# Mutating a minibinder against a YCII-related domain-containing protein

The target is a YCII-related domain-containing protein from Actinomycetes.

Target sequence, possibly a single domain of the protein: MKYLLTINMHQGLWDGLSEEEHNSVYAAHERFLAATTESGEFICTKAFDSPAASHTVRIREDATEVATGLASDSETFLCGYYLVECASIDRAIELAALVPEARHTAVEVRPIIHEQGKE

Starting minibinder sequence: MKKEEIKKLIKKLDEAFKILKKIAKKKKSGEYKKEFKKARVSYLAIRLFAAMYGKVSKSLLSKFFKTVDKILDFL

Predicted structure:
């Protein structure tokens, strides 16, 4: 089954980390990529631009409303993800624990029950 | 490293990796497959770090090009 492992961030979190913490984050991501590539579980990764580069679109009274930023006002926001295919949710949770953002914010494990699109 | 310099470096990295993918399709078995996986890991990490953190790791660049050299030596 495929799982989305979300990478979440706080505003200012990254800039507030020490150089050692930055290096630890880099090393942990590299280890994750190496391990999941070797096992064949890695499918892809995406990184998103900042919330300030994003736009939220709503239709109200048949008019399009466009606001800068995300739809949610949460302190944490999705900044990227890993897509993996593995044998069980327990394995997906083990992989999520390797993602360094599990220590600083959180990593969500989202089971993917349907996908379709380009072939 | 400045944002514009990172963009230029990434473009060169992308071009190099496209060539490696073409070579790996022709030599899918044995030791070439193992070395291509290493090159792919380095490439993915460099691209991810540039996007998420605005930085390029010199050690990952070195790993990538060392692996490229190994792949070319098998030819």
């Amino acid at each position: 089954m495929k799982y989305l492992l979300t990478i979440n961030m706080h505003q200012g979190l990254w800039d507030g980390l020490s150089e050692e913490e930055h290096n630890s984050v880099y090393a942990a991501h590299e280890r994750f990529l190496a391990a999941t590539t070797e096992s064949g579980e890695f499918i892809c990764t995406k990184a998103f631009d900042s919330p300030a580069a994003s736009h939220t679109v709503r239709i109200r009274e048949d008019a399009t409303e466009v606001a800068t930023g995300l739809a949610s006002d949460s302190e944490t926001f999705l900044c990227g993800y890993y897509l993996v295919e593995c044998a069980s949710i327990d394995r997906a949770i083990e992989l999520a624990a390797l993602v360094p953002e599990a220590r600083h914010t959180a990593v969500e494990v989202r089971p993917i029950i349907h996908e379709q699109g380009k072939e | 490293m400045k944002k514009e310099e990172i963009k230029k470096l990434i473009k060169k990295l992308d071009e190099a990796f496209k060539i490696l993918k073409k070579i790996a399709k022709k030599k899918k078995s044995g030791e070439y497959k193992k070395e291509f996986k290493k090159a792919r890991v380095s490439y993915l990490a460099i691209r991810l770090f540039a996007a998420m953190y605005g930085k390029v790791s010199k050690s990952l660049l070195s790993k990538f090009f060392k692996t490229v050299d190994k792949i070319l030596d098998f030819l």

Nothing here has been measured at the bench: the structures and the effects on binding are all computed predictions.

1. The first mutation is V to H at position 41, in the binder's second helix. According to the prediction, this variant binds the target far worse than the template, meaning the best design so far, here the starting sequence. V41 rests against L33, A34 and T37 on a target helix, whereas the histidine variant cannot be placed reliably on the target. A larger, polar ring probably suits this mostly nonpolar patch poorly.

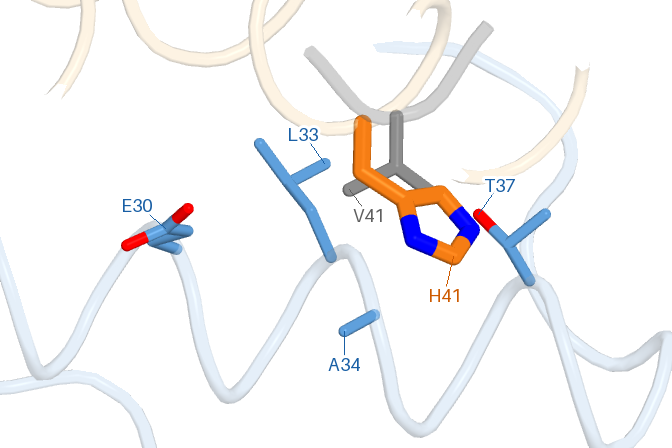
V to H at binder position 41, with the old side chain in gray, the new one in orange, and target residues E30, L33, A34 and T37 in blue. Dashes in these pictures mark polar contacts in a single prediction; the description keeps to bonds found in a majority of the models.

2. Computed for M to F at position 52, also in the second helix: weaker binding to the target. M52 lies against the target's strand residues I7 and A47. The variant has no dependable bound structure, so its contacts are unknown, but a flexible methionine may follow this surface more easily than a rigid ring can. The template keeps M52.

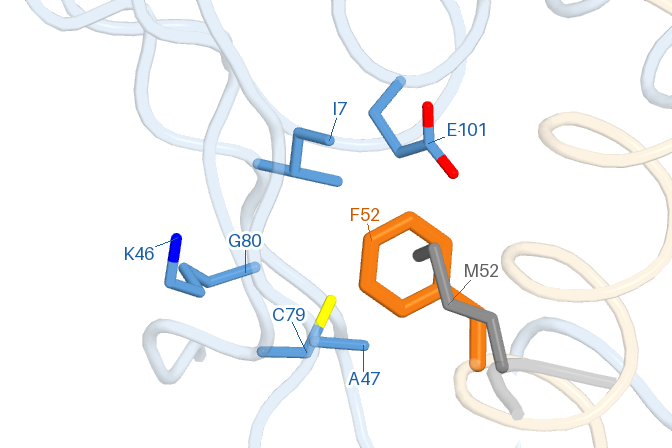
M to F at binder position 52, with target residues including I7, A47, C79 and G80.

3. S to P at position 57, in a loop, yields a binder predicted to grip the target far more firmly than the template. Serine makes no lasting contact, while proline meets the target's Y26. Elsewhere, binder M52 gains contact with target C79, and binder L60 loses contact with target E30. Proline sits well against aromatic rings and restricts the backbone, so it may both add a nonpolar contact and steady the loop. This variant becomes the template.

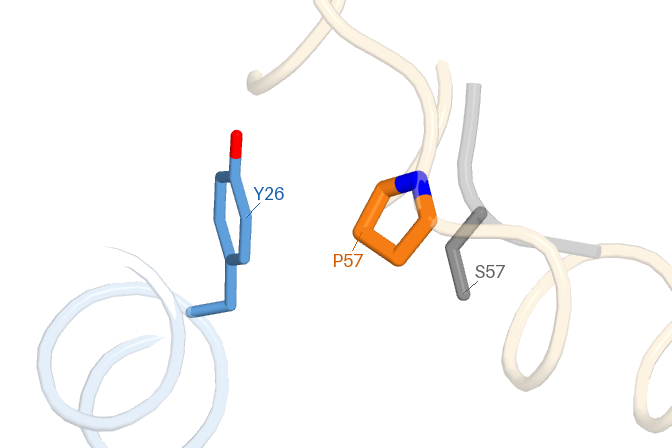
S to P at binder position 57, with target residue Y26.

4. According to the prediction, the variant with V to M at position 41 binds the target far worse than the template. Valine's contacts with target L33, A34 and T37 give way to an uncertain binding arrangement. Methionine is nonpolar, so polarity alone cannot explain both mutations at this site. Histidine and methionine are each larger than valine, which suggests that space is limited. V41 stays.

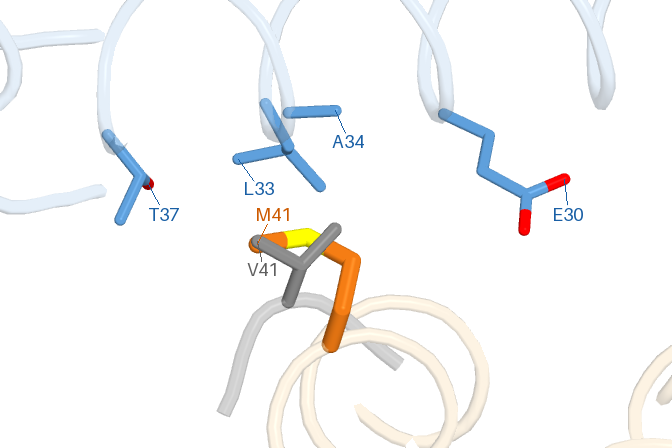
V to M at binder position 41, with target residues E30, L33, A34 and T37.

5. Computed for L to I at position 48, in the second helix: much weaker binding to the target. L48 leans on Y82 in a target strand, and no trustworthy complex emerges with isoleucine. The two side chains are equal in size, but isoleucine branches closer to the backbone. Shape therefore seems to matter here as well as hydrophobicity, and leucine is retained.

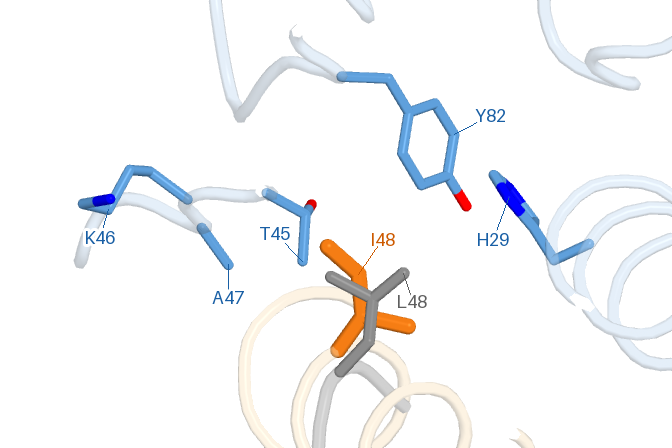
L to I at binder position 48, with target residues including T45, A47 and Y82.

6. R to F at position 40, in the second helix, yields a binder expected to grip the target much less firmly than the template. Arginine lies against F42 in a target loop, while phenylalanine touches the target's T37 instead. The new ring thus finds no aromatic partner, and losing the F42 contact or arginine's charge may account for the drop. The mutation is discarded.

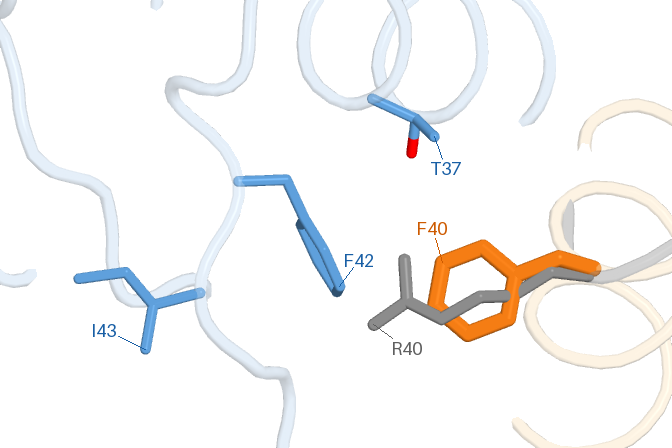
R to F at binder position 40, with target residues T37, F42 and I43.

7. According to the prediction, the variant with K to L at position 37 binds the target about as well as the template. This second-helix lysine only grazes target T37 and E38, and leucine settles more fully against T37. The closer contact brings no clear benefit, and the lysine's charge appears dispensable despite the nearby glutamate. K37 remains.

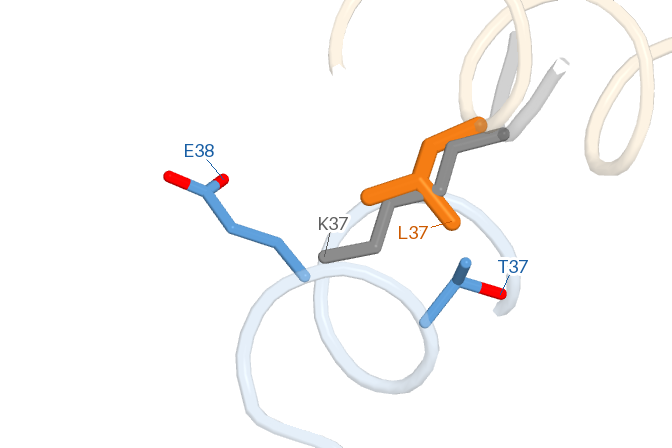
K to L at binder position 37, with target residues T37 and E38.

8. Computed for I to F at position 10, in the first helix: essentially unaltered binding to the target. Neither side chain makes a persistent contact with it. The binder seems to accommodate the larger ring without disturbing its binding face, and the template is unchanged.

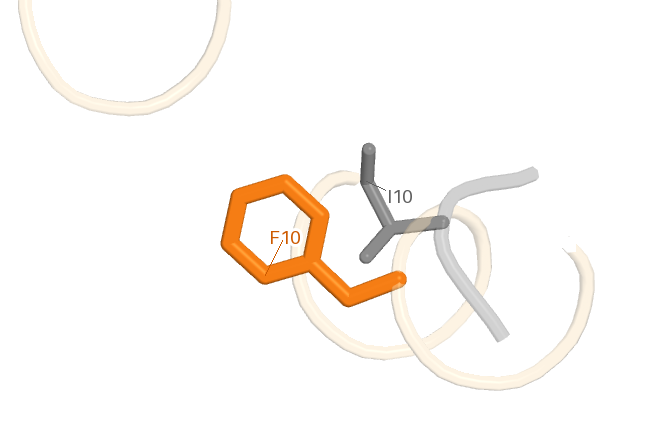
I to F at binder position 10, with no target residue near enough to draw.

9. K to M at position 55, in a loop, yields a binder modelled as gripping the target less firmly than the template. Lysine brushes target H22 and Y26, while methionine makes fuller contact with Y26. These contacts do not readily explain the loss, though a charged side chain may be better suited to a loop that is probably exposed to water. K55 is kept.

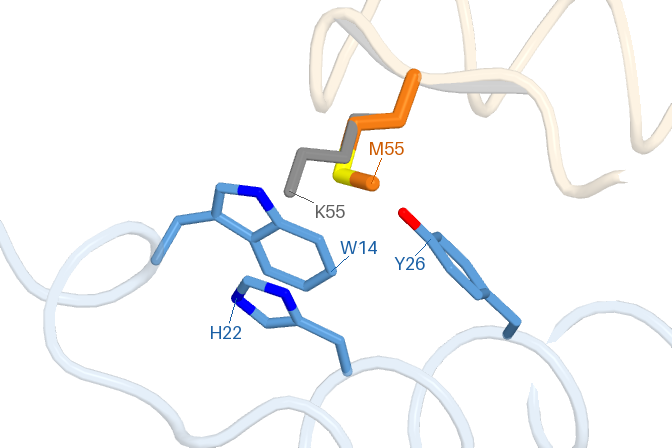
K to M at binder position 55, with target residues W14, H22 and Y26.

10. According to the prediction, the variant with A to G at position 45 binds the target worse than the template. Both residues only skim the target's L33, so the contacts say little. Position 45 lies within the second helix, which supplies most of the interface, and glycine's flexible backbone may make that helix less stable. Alanine stays.

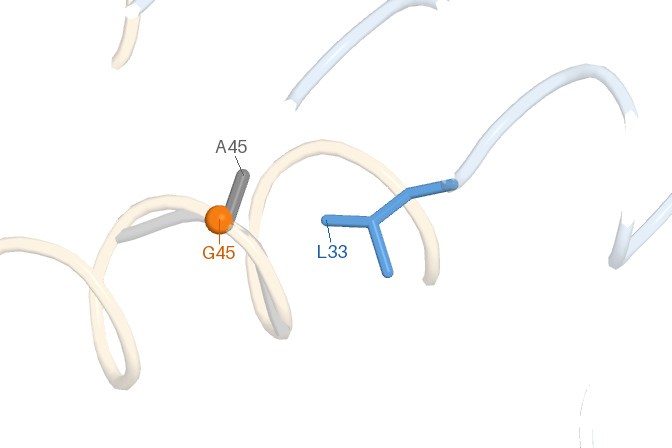
A to G at binder position 45, with target residue L33.

11. Computed for M to F at position 52, now on the template carrying P57: much weaker binding to the target. Phenylalanine keeps methionine's contacts with target I7, A47 and C79 and also reaches G80. Touching more residues need not mean fitting better. Since this mutation loses on both templates, the ring is probably too bulky or rigid for these strands, and M52 is retained.

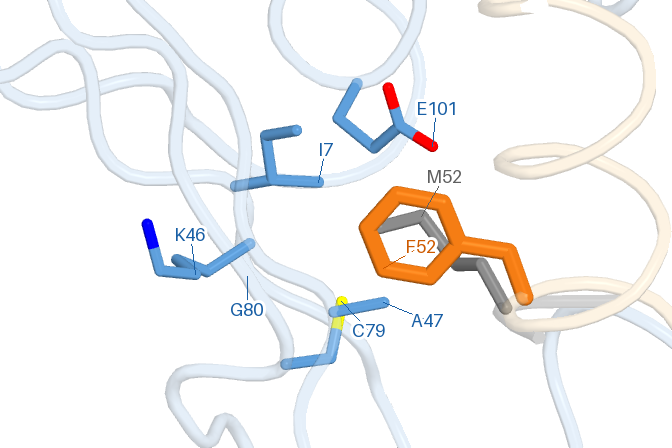
M to F at binder position 52, with target residues I7, K46, A47, C79, G80 and E101.

12. Y to H at position 53, in the second helix, yields a binder predicted to grip the target far less firmly than the template. Tyrosine nestles among target W14, V25, Y26 and H29 and forms hydrogen bonds to H29 and E101. Histidine keeps only W14, presumably because it is too short to fill the site or reach those partners. Binder M52 also loses target I7, although binder L60 regains target E30. Y53 stays.

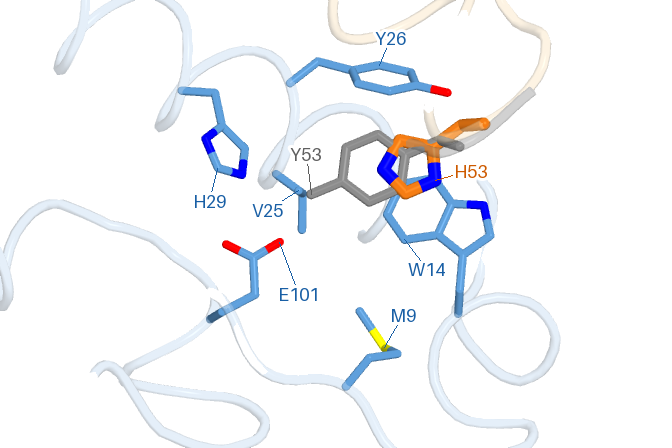
Y to H at binder position 53, with target residues M9, W14, V25, Y26, H29 and E101.

13. According to the prediction, the variant with L to S at position 48 binds the target far worse than the template. Leucine supplies a nonpolar surface for the target's Y82, and with serine the binder's placement becomes uncertain. A small, polar side chain probably cannot replace that surface. Together with the isoleucine result, this points to a need for leucine's particular reach and shape, so L48 remains.

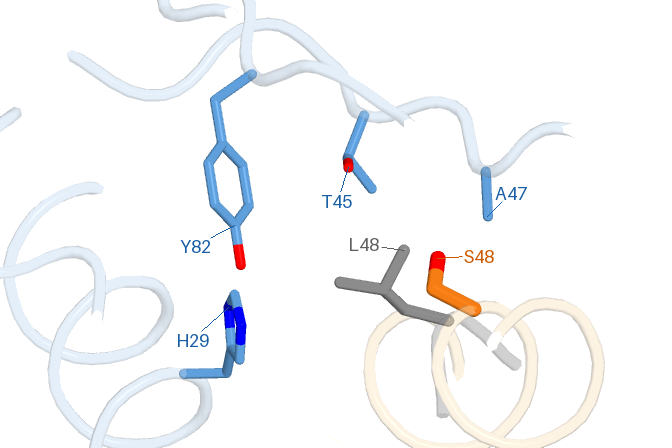
L to S at binder position 48, with target residues H29, T45, A47 and Y82.

14. Computed for F to L at position 49, in the second helix: tighter binding to the target. Leucine touches target Y26 and H29, just as phenylalanine does. The gains appear at neighboring binder positions, where A45 now meets target E30, L48 meets target T45, and Y53 meets target M9. The smaller side chain may allow the whole helix to seat more closely. This variant becomes the template, carrying both L49 and P57.

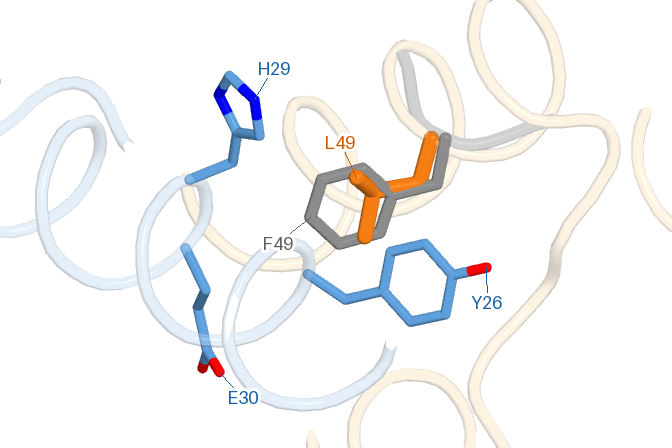
F to L at binder position 49, with target residues Y26, H29 and E30.

15. K to H at position 27, in a loop, yields a binder expected to grip the target about as firmly as the template. Neither residue holds a steady contact with the target, which probably explains why the change in shape and charge matters so little. The mutation is not carried forward.

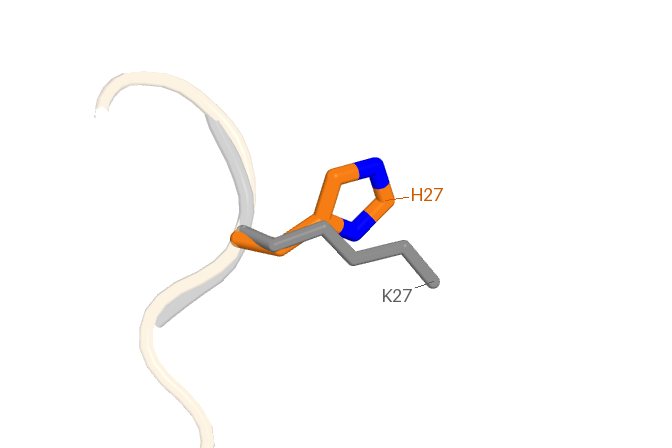
K to H at binder position 27, with no target residue close enough to show.

16. According to the prediction, the variant with D to K at position 73 binds the target much as the template does. This third-helix position does not engage the target with either side chain. Even a reversal of charge appears to be tolerated here, but it offers no advantage, and D73 is kept.

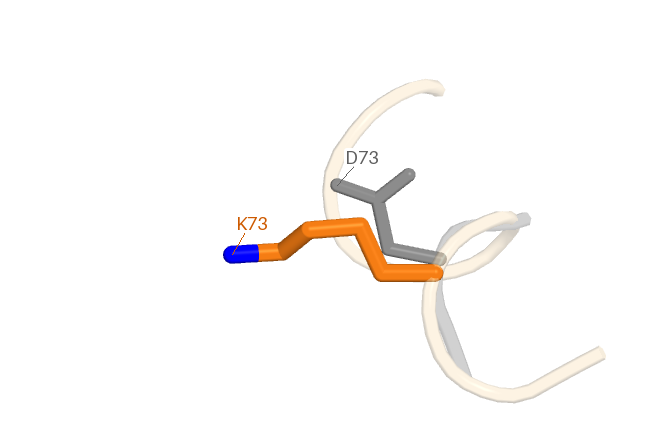
D to K at binder position 73, with no target residue within drawing range.

17. Computed for A to L at position 45: much weaker binding to the target. In the current template alanine touches target E30, and leucine extends to H29 and L33 as well. Its neighbors lose out, as binder L48, L49 and Y53 part from target T45, H29 and M9, respectively. The larger side chain seems to act as a wedge that holds the helix away from the target. A45 stays.

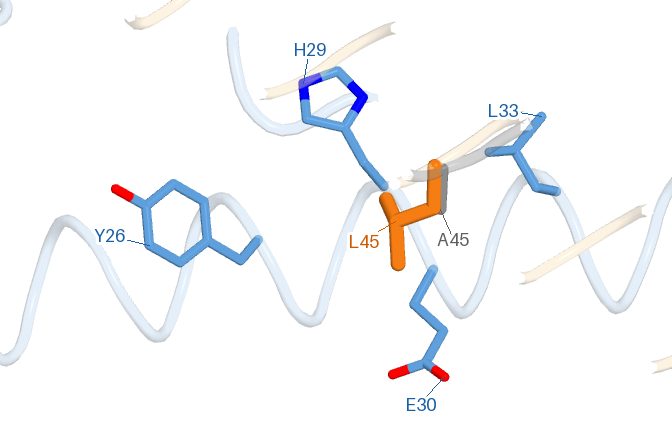
A to L at binder position 45, with target residues Y26, H29, E30 and L33.

18. A to S at position 45 yields a binder predicted to grip the target roughly as firmly as the template. Serine preserves alanine's contact with target E30. Taken with glycine and leucine, this suggests that the site needs a small side chain, enough to restrain the backbone without crowding the interface, and that a hydroxyl is acceptable. The template keeps alanine.

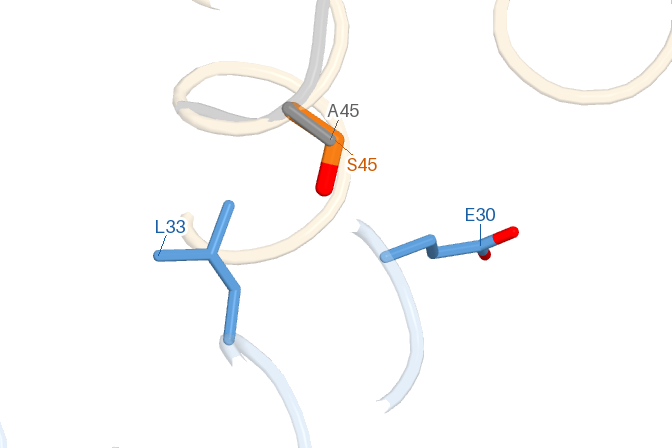
A to S at binder position 45, with target residues E30 and L33.

The best design overall is variant 14, which combines S to P at position 57 with F to L at position 49. It is predicted to bind far better than the starting design, and its interface is modelled with confidence.

Final minibinder sequence: MKKEEIKKLIKKLDEAFKILKKIAKKKKSGEYKKEFKKARVSYLAIRLLAAMYGKVPKSLLSKFFKTVDKILDFL

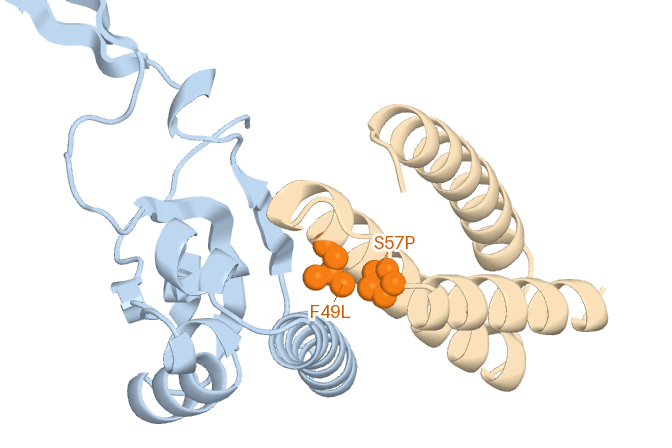
The whole final complex, with the target in pale blue, the binder in pale orange, and the side chains that differ from the start as orange spheres.

For this target, the predictions favor a binder whose second helix presents closely fitted, mostly nonpolar side chains. They favor a compact valine at 41 against target L33, A34 and T37, and a small alanine or serine at 45 beside target E30. Leucine is preferred at 48, against target T45 and Y82, and at 49, against target Y26 and H29. A flexible methionine at 52 suits the target's I7, A47 and C79. Tyrosine at 53 combines contacts to target M9, W14, V25, Y26 and H29 with hydrogen bonds to H29 and E101.

Around this core, the predictions favor proline at 57 and lysine at 55, both against target Y26, and arginine over phenylalanine at 40. Position 37 accepts lysine or leucine. The final model also has binder L44 on target F42, and binder L60 and K63 on target E30, the latter through a salt bridge, though no variant tests these positions.

The changes to avoid, according to the predictions, are extra bulk at 41, 45 or 52, glycine at 45, a smaller or differently branched side chain at 48, histidine at 53 and methionine at 55. The mutations tried away from the interface, at 10, 27 and 73, make little computed difference. Within the interface, the predictions favor a side chain that lets its neighbors reach the target over one that merely adds contacts of its own.